Engineer: A lone tryptophan sits in a loop of this site on a DUF982 domain-containing protein from Mesorhizobium.

The target sequence: MRDEQFDVPVTIESERTGRRLSVTRTVQAASLLVDKWPNEKRGPKYRAALKAMMDAMEQRRAVGTARRAFTAAAKEAHVFVREGRR

The starting antibody Fv: VH: QVQLQQSGAELVRPGTSVKVSCKASGYTFTDYRSQWIKQRPGQGLEWIGVILPEYGFTDYNANFKGKATLTADKSSSIVYMQLSSLTSDDSAVYFCARLYLFDDPETDYWGQGTTLTVSS VL: DVVMTQTPLSLPVSLGDQASISCSSSQSLLSFFDNDELHWYLQKPGQSPKLLIYKASNRASGVPDRFSGSGSGTYFTLKISRVEAEDLGVYFCSQRLQRPHTFGGGTKLEIK

Backbone model:
């Protein structure tokens, strides 16, 4: 599986602490989805993002499509801040 | 009804390879991650790696890169761990364990363990 | 790698006593999603480990309410309010915040 850079960063924010994370790469996003995403936040957008991210890392899907799916998962989880510049 | 049935004990010579199996039943195999854990007497527990069978994703503890290889057969619901270039340090009990991917609450289930003895 | 330090290594008790086991981590286990990724397992003699507590304070299915977990960040505690014979064995804490997942060294709960 290849690590690819997103076309634009996706900024997410912790609900409790307000800390922000800039998600910029497919392996980074996949690690969040696989290892960190709480079960209670794993809805339909999460499932689509996981599939899209894995497909992109296998070069079967455009990185931008996977990044948009990740954004939808972040919105579903209520941690989305923005896509693009700070 | 959930079962992780591991293959039986192995007695092997140093320098050889071994392949341990873990057969899953009672759940949708592709909805779970499968991980492997090593336990030596008095040494505690050591995470080897994880496989996500639906996508073929694997990741390994750096201590086991080049030592362990995880694979899965989705059609038979079996996860395999191959250990290569065996030494006495590889003598341990090895557990496969599932980690839930999609449902709440998160639950682990561990196989019964496979004892590997590497005789010098 | 996140280092997990577990104390005590051995905890002799009488049946009916309260027991307390501590676990500390070399870095905060608070995830970006506001969960402490600290989990507790019990391994009874001759058995595989079984999950007791997940995300610091949540009891796994079928675990009696005499088991409770607490703590946040880098320091966590497992308590047993009244030890029963079936509670004897080795307790492990584990972090799943980042790979590799790592375990504490274990605490053997045994009869005095």
């Amino acid at each position: 599986m290849r690590d690819e850079q997103f076309d634009v960063p996706v900024t997410i924010e912790s609900e409790r602490t307000g800390r922000r994370l800039s998600v910029t790469r497919t392996v980074q996003a996949a690690s969040l989805l696989v290892d960190k995403w709480p079960n209670e936040k794993r809805g339909p957008k999460y499932r689509a993002a996981l599939k899209a991210m894995m497909d992109a890392m296998e070069q079967r899907r455009a990185v931008g499509t996977a990044r948009r799916a990740f954004t939808a998962a972040a919105k579903e989880a209520h941690v989305f801040v923005r896509e693009g510049r700070r | 009804q959930v079962q992780l049935q591991q293959s039986g004990a192995e007695l092997v010579r140093p320098g050889t390879s071994v392949k341990v199996s873990c057969k899953a039943s009672g759940y949708t195999f592709t909805d779970y991650r499968s991980q492997w854990i090593k336990q030596r007497p008095g040494q505690g527990l050591e995470w080897i790696g994880v496989i996500l069978p639906e996508y073929g994703f694997t990741d390994y503890n750096a201590n086991f890169k080049g030592k362990a290889t995880l694979t899965a057969d989705k059609s038979s619901s079996i996860v395999y761990m191959q250990l290569s270039s065996l030494t006495s340090d590889d003598s341990a009990v090895y557990f496969c364990a599932r980690l839930y991917l999609f449902d709440d609450p998160e639950t682990d289930y561990w196989g019964q363990g496979t004892t590997l003895t590497v005789s010098s | 790698d996140v280092v997990m330090t577990q104390t005590p290594l051995s905890l002799p008790v009488s049946l009916g006593d309260q027991a307390s086991i501590s676990c500390s981590s070399s870095q905060s286990l608070l995830s970006f999603f506001d969960n402490d990724e600290l989990h507790w397992y019990l391994q009874k003699p001759g058995q595989s480990p079984k999950l007791l507590i997940y995300k610091a304070s949540n009891r796994a299915s079928g675990v009696p309410d005499r088991f409770s977990g607490s703590g946040s960040g880098t320091y966590f505690t497992l308590k047993i309010s009244r030890v029963e014979a079936e509670d004897l064995g080795v307790y492990f804490c584990s972090q799943r915040l980042q790979r590799p997942h790592t375990f504490g060294g274990g605490t053997k709960l045994e009869i005095k």

Analyst: That is target Trp37. Every structure and outcome here is computed, with nothing measured in a lab. Numbering runs sequentially along each chain; antibody residues are marked heavy or light, and all others are the target's.

Engineer: What about heavy p.Pro105Leu with light p.Phe32Tyr/p.Phe33Gln?

Analyst: The CDR-H3 proline has no steady contact. In CDR-L1, light Phe32 lies against Ile12 through Ser14, Leu21 and Val79, and light Phe33 against Lys36 through Pro38, Lys41 and Val79. The variant ranks far worse and cannot be placed reliably. Added polarity may suit this largely hydrophobic patch poorly.

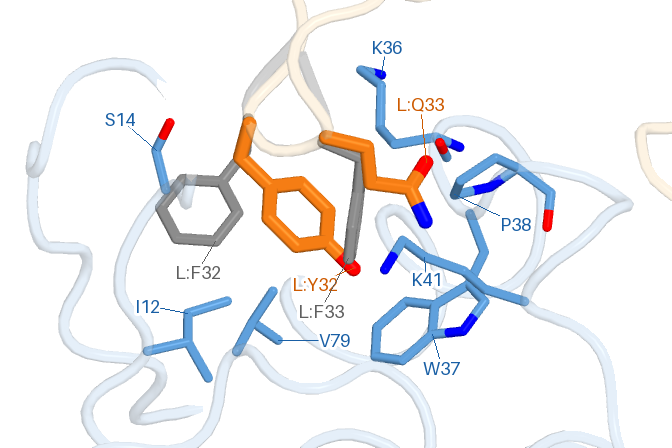
Light p.Phe32Tyr/p.Phe33Gln, old side chains gray and new orange, with target Ile12, Trp37 and Val79 in blue. In every panel, a dashed line is a polar contact in that particular model; the description keeps to bonds found in a majority of the models.

Engineer: And light p.Leu97Glu/p.Arg99Ser, in CDR-L3?

Analyst: The leucine touches Lys36; the arginine bonds to Ser31 and Asp35. This is a better predicted binder, so both replacements stay. The glutamate keeps a backbone hydrogen bond to Lys36 and adds a salt bridge, perhaps outweighing the arginine's lost contacts.

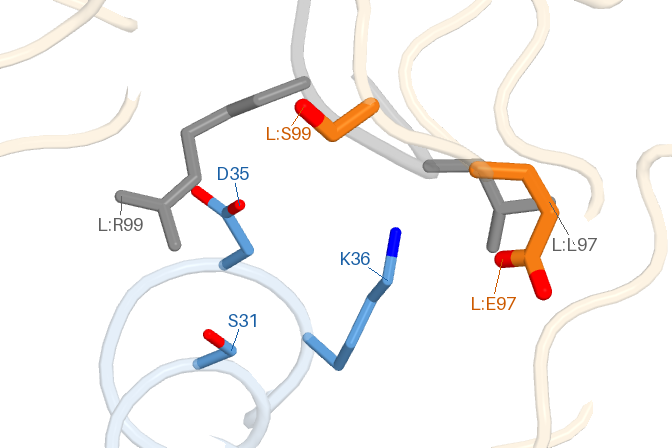
Light p.Leu97Glu/p.Arg99Ser with target Ser31, Asp35 and Lys36.

Engineer: Heavy p.Phe102Trp with light p.Phe32Tyr?

Analyst: Heavy Phe102, in CDR-H3, rests on Arg42, and light Phe32 covers the Ile12 strand. Predicted binding is far poorer, with no dependable pose. Either larger ring might crowd its site.

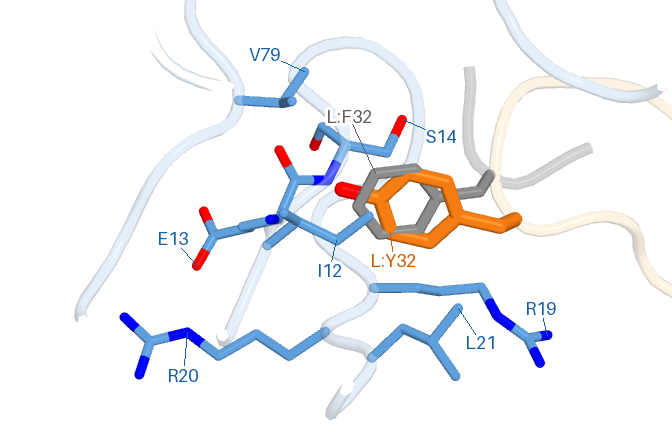
Light p.Phe32Tyr with target Ile12, Ser14 and Leu21.

Engineer: Heavy p.Phe57Leu with light p.Phe33Val?

Analyst: Heavy Phe57, in CDR-H2, meets Met1, Ala30, Val34, Met54 and Met57; light Phe33 sits against Trp37. A much weaker binder is expected. No clear pose emerges, possibly because smaller side chains cover these surfaces poorly.

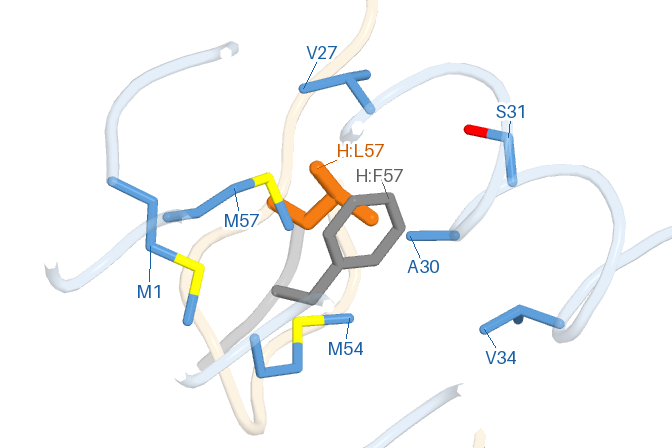
Heavy p.Phe57Leu with target Met1, Val34 and Met54.

Engineer: Light p.Leu30Phe/p.Phe32Ala/p.Phe33Leu?

Analyst: The leucine's backbone bonds to Arg19, and both rings reach Val79. This ranks far worse, its placement uncertain. Removing both rings may strip too much packing from CDR-L1.

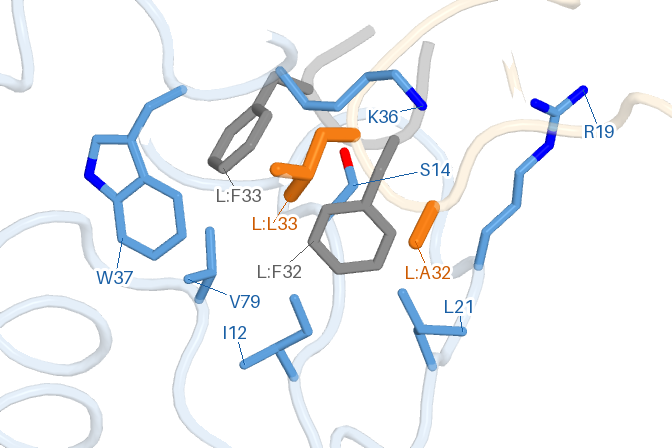
Light p.Phe32Ala/p.Phe33Leu with target Ile12, Trp37 and Val79.

Engineer: Heavy p.Arg33Lys/p.Glu106Pro with light p.Phe32Val?

Analyst: The CDR-H1 arginine holds Val34 and Asp35, the CDR-H3 glutamate has no stable partner, and the phenylalanine covers the Ile12 strand. The variant ranks better and becomes the best design so far. Lysine keeps the Asp35 salt bridge, valine still covers Ile12 through Ser14, and proline makes no steady contact. Heavy Phe102 gains Asn39, but light Glu97 loses its salt bridge, so the contacts don't readily explain the gain.

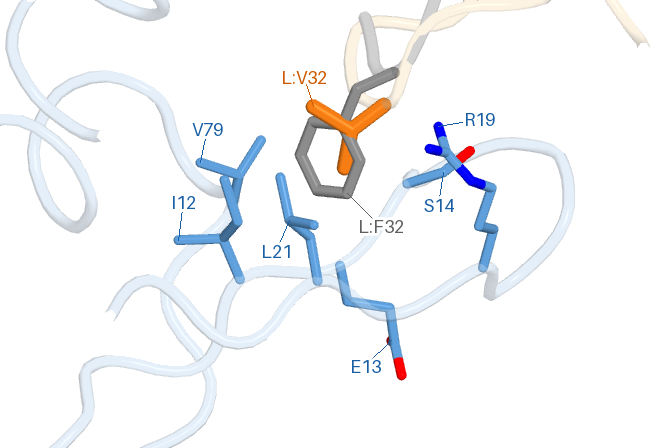
Light p.Phe32Val with target Ile12, Glu13 and Ser14.

Engineer: Heavy p.Leu52Phe/p.Phe102Leu with light p.Asp34Phe?

Analyst: Heavy Leu52 touches Val34, and heavy Phe102 touches Pro38 and Asn39. Light Asp34 hydrogen-bonds to Ser14 and the backbone of Glu15 and Arg16. The result is a far poorer predicted binder, without a trustworthy pose. A phenyl ring cannot make the aspartate's bonds, which may contribute.

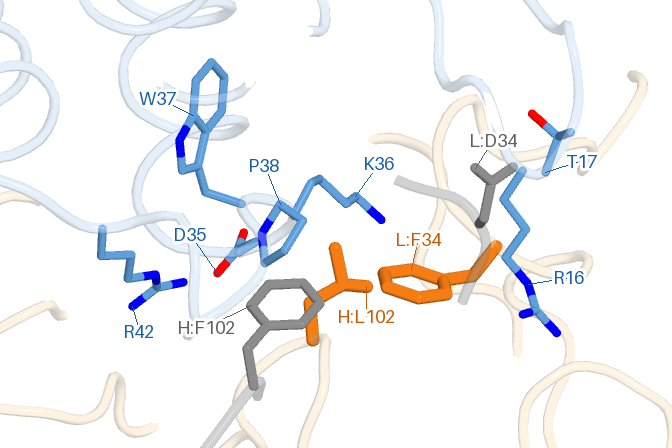
Heavy p.Phe102Leu and light p.Asp34Phe with target Arg16, Pro38 and Arg42.

Engineer: Heavy p.Phe102Tyr/p.Asp103Ser with light p.Arg96Gly?

Analyst: The phenylalanine lies on Pro38 and Asn39, the aspartate bonds to Asn39, and the arginine's backbone bonds to Lys36. This ranks better, and all three carry forward. Tyrosine settles against Arg42, Tyr46 and Arg47, while serine and glycine bond through their backbones to Asn39 and Lys36, respectively. Heavy Leu101 gains a backbone bond to Arg42, suggesting a better seated CDR-H3.

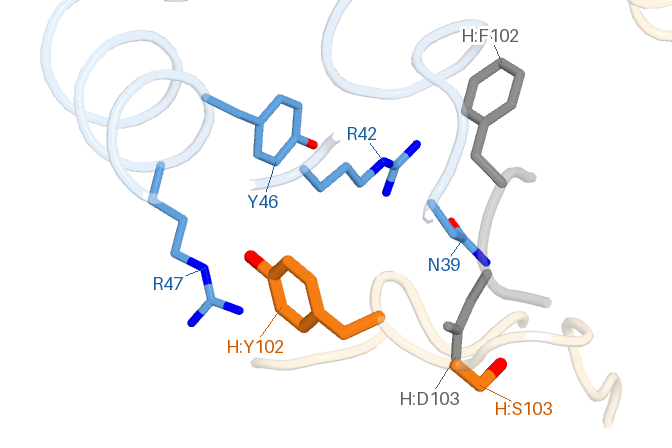
Heavy p.Phe102Tyr/p.Asp103Ser with target Asn39, Arg42, Tyr46 and Arg47.

Engineer: Heavy p.Tyr100Ile with light p.Ser31Ile?

Analyst: The tyrosine only grazes Asn39, and the serine Ser14 and Arg19. The variant ranks far worse. Neither isoleucine makes firm contact, and CDR-H3 loses its backbone bonds to Arg42 and Asn39. The tyrosine may support that loop's shape.

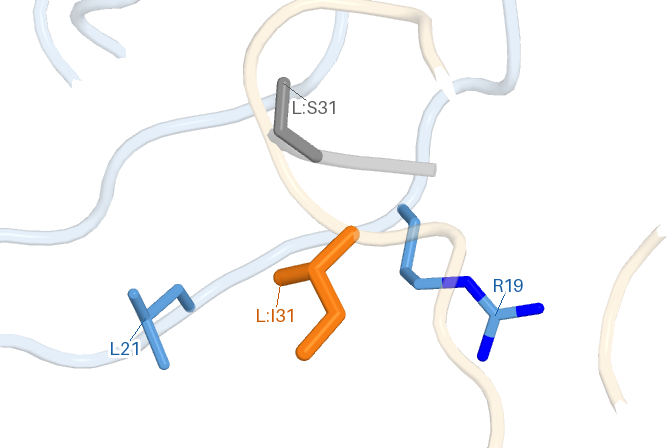
Light p.Ser31Ile with target Arg19 and Leu21.

Engineer: Heavy p.Tyr102Phe with light p.Phe33Asp?

Analyst: The tyrosine contacts Arg42, Tyr46 and Arg47; light Phe33 covers Lys36 through Pro38 and Val79. Expected binding is much weaker, and the pose is unresolved. Earlier designs tolerate heavy Phe102, so a charge on the hydrophobic patch is the likelier cause.

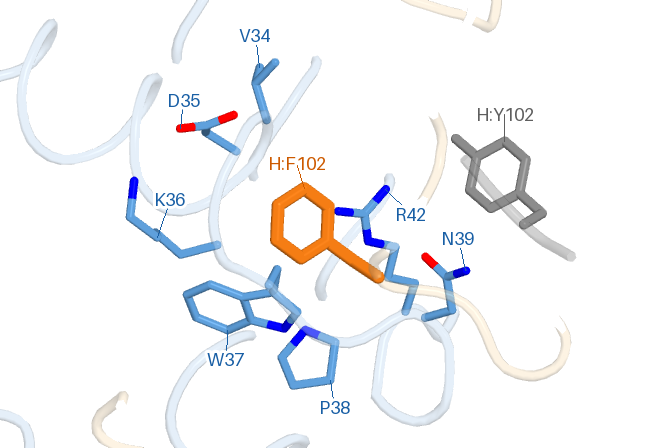
Heavy p.Tyr102Phe with target Pro38, Asn39 and Arg42.

Engineer: Heavy p.Phe57Tyr with light p.Glu37Gln?

Analyst: The ring occupies the methionine-rich patch, and the CDR-L1 glutamate brushes Lys36. This is expected to be a stronger binder, and both are kept. Tyrosine retains the ring's contacts, glutamine skims Asp35 and Lys36, heavy Leu52 gains Val34, and heavy Asp104 gains Asn39. That extra packing may be the benefit.

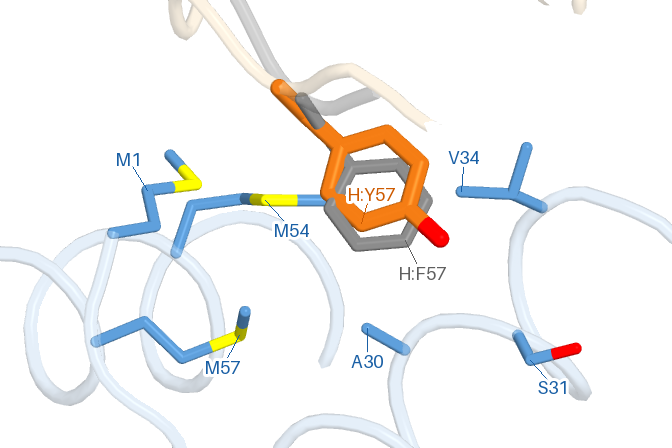
Heavy p.Phe57Tyr with target Met1, Met54 and Met57.

Engineer: Heavy p.Ser103Ala with light p.Phe33Tyr?

Analyst: The serine's backbone bonds to Asn39, and the phenylalanine lies against the Trp37 patch. This ranks far worse than the best design so far. Alanine loses the bond, and tyrosine keeps Pro38 and Val79 but gives up Lys36 and Trp37. Even one hydroxyl may fit badly there.

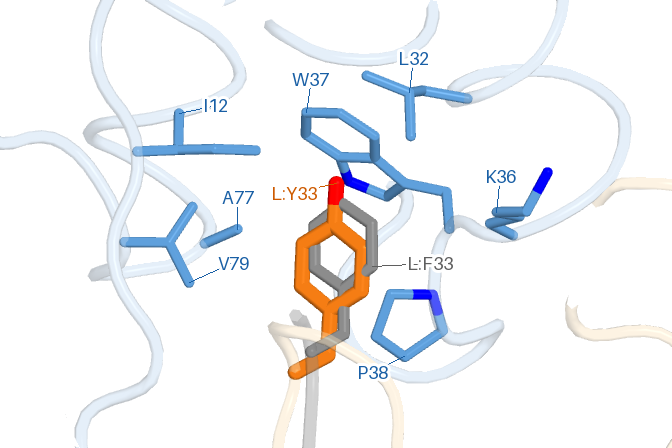
Light p.Phe33Tyr with target Lys36, Trp37, Pro38 and Val79.

Engineer: Heavy p.Asp104Lys with light p.Ser99Arg?

Analyst: The aspartate touches Asn39, close to the similarly charged Glu40; the serine has no steady partner. The pair gives a better predicted binder and is retained. Lysine lies against Asn39 and Glu40, the restored arginine forms a salt bridge with Asp35, and light His101 bonds to Asp35 too. Better charge matching probably helps, so the earlier gain may have come despite losing this arginine.

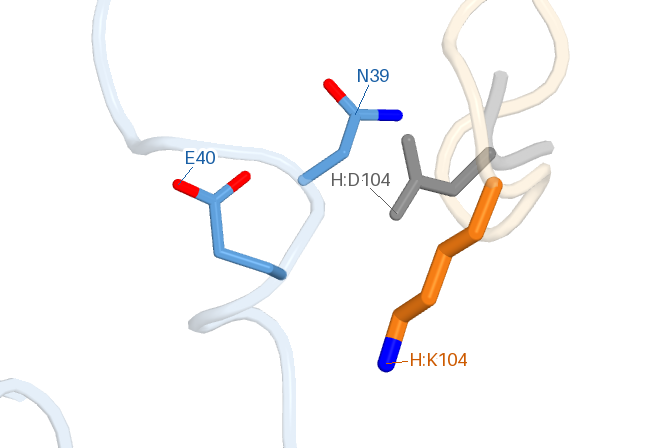
Heavy p.Asp104Lys with target Asn39 and Glu40.

Engineer: Heavy p.Leu101Phe/p.Ser103Arg?

Analyst: The old residues' backbones bond to Arg42 and Asn39, respectively. The variant ranks far worse. Both bonds disappear, as does heavy Lys33's bond to Val34, suggesting that the added bulk displaces CDR-H3.

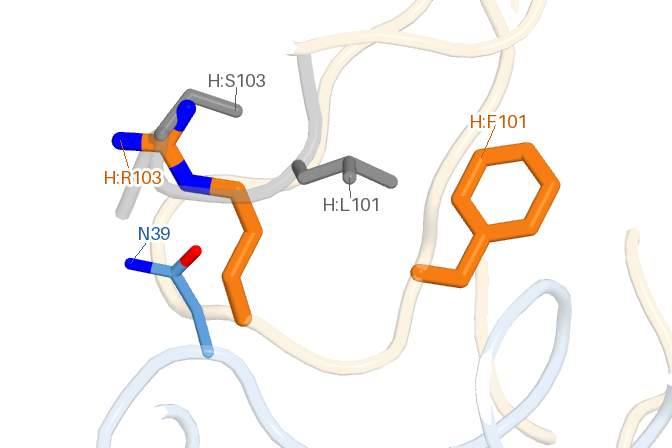
Heavy p.Leu101Phe/p.Ser103Arg with target Asn39.

Engineer: Heavy p.Lys104Asp/p.Pro105Ser with light p.Glu97Ala?

Analyst: The lysine meets Asn39 and Glu40, the proline lacks a steady contact, and the glutamate again has its salt bridge with Lys36. This is a far poorer predicted binder. Aspartate makes only glancing contact, serine finds no partner, and alanine keeps just the backbone bond. Heavy Tyr102 loses Arg42, and heavy Ser103 its Asn39 bond. Undoing two charge matches plausibly contributes.

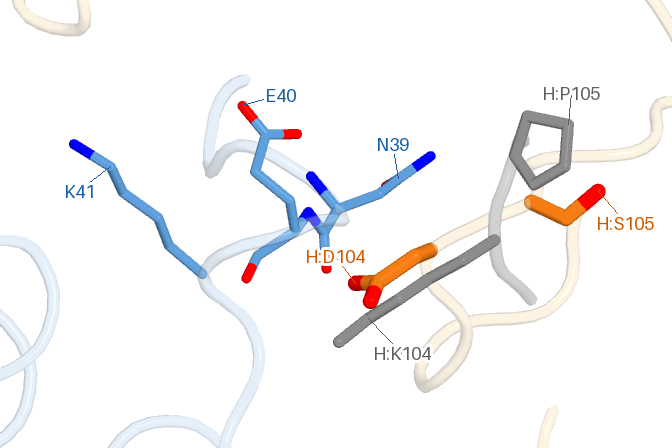
Heavy p.Lys104Asp/p.Pro105Ser with target Asn39, Glu40 and Lys41.

Engineer: Which design is best overall?

Analyst: The one completed by heavy p.Asp104Lys and light p.Ser99Arg, which ranks far better than the start and has a confidently predicted interface. Altogether it carries heavy p.Arg33Lys/p.Phe57Tyr/p.Phe102Tyr/p.Asp103Ser/p.Asp104Lys/p.Glu106Pro and light p.Phe32Val/p.Glu37Gln/p.Arg96Gly/p.Leu97Glu.

Its sequence: VH: QVQLQQSGAELVRPGTSVKVSCKASGYTFTDYKSQWIKQRPGQGLEWIGVILPEYGYTDYNANFKGKATLTADKSSSIVYMQLSSLTSDDSAVYFCARLYLYSKPPTDYWGQGTTLTVSS VL: DVVMTQTPLSLPVSLGDQASISCSSSQSLLSVFDNDQLHWYLQKPGQSPKLLIYKASNRASGVPDRFSGSGSGTYFTLKISRVEAEDLGVYFCSQGEQRPHTFGGGTKLEIK

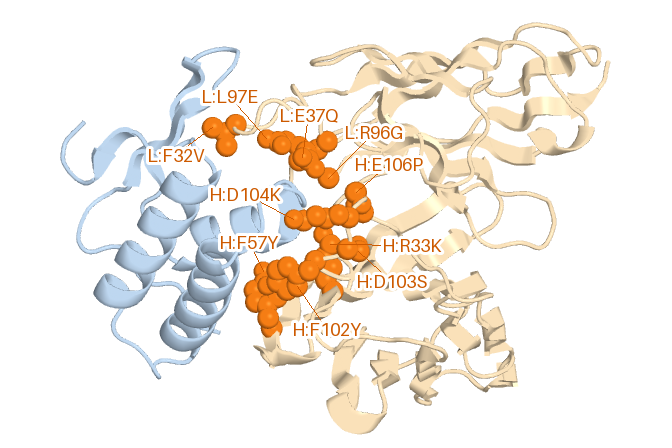
The final complex, target pale blue and binder pale orange, with side chains that differ from the start as orange spheres.

Engineer: What does this target want from a binder?

Analyst: No replacement appears alone, so individual roles are inferences. The predictions favor phenylalanine at light 33 against Trp37, and a hydrophobic neighbor at light 32, where valine suffices. They favor tyrosines at heavy 57, on the methionines, and heavy 102, beside Tyr46 and Arg47.

Around that packing, they favor complementary charges: heavy Lys33 and light Arg99 at Asp35, heavy Lys104 near Glu40, and light Glu97 at Lys36. Light Asp34 supplies hydrogen bonds to Ser14 through Arg16, and the backbones of heavy 101 and 103 hold Arg42 and Asn39.

Variants that replace light Phe33 or Asp34, put tyrosine or alanine at light 32, or enlarge heavy 101 and 103 all rank far worse. Lightly touching residues such as heavy Tyr100 also deserve caution, since they may hold a loop in place.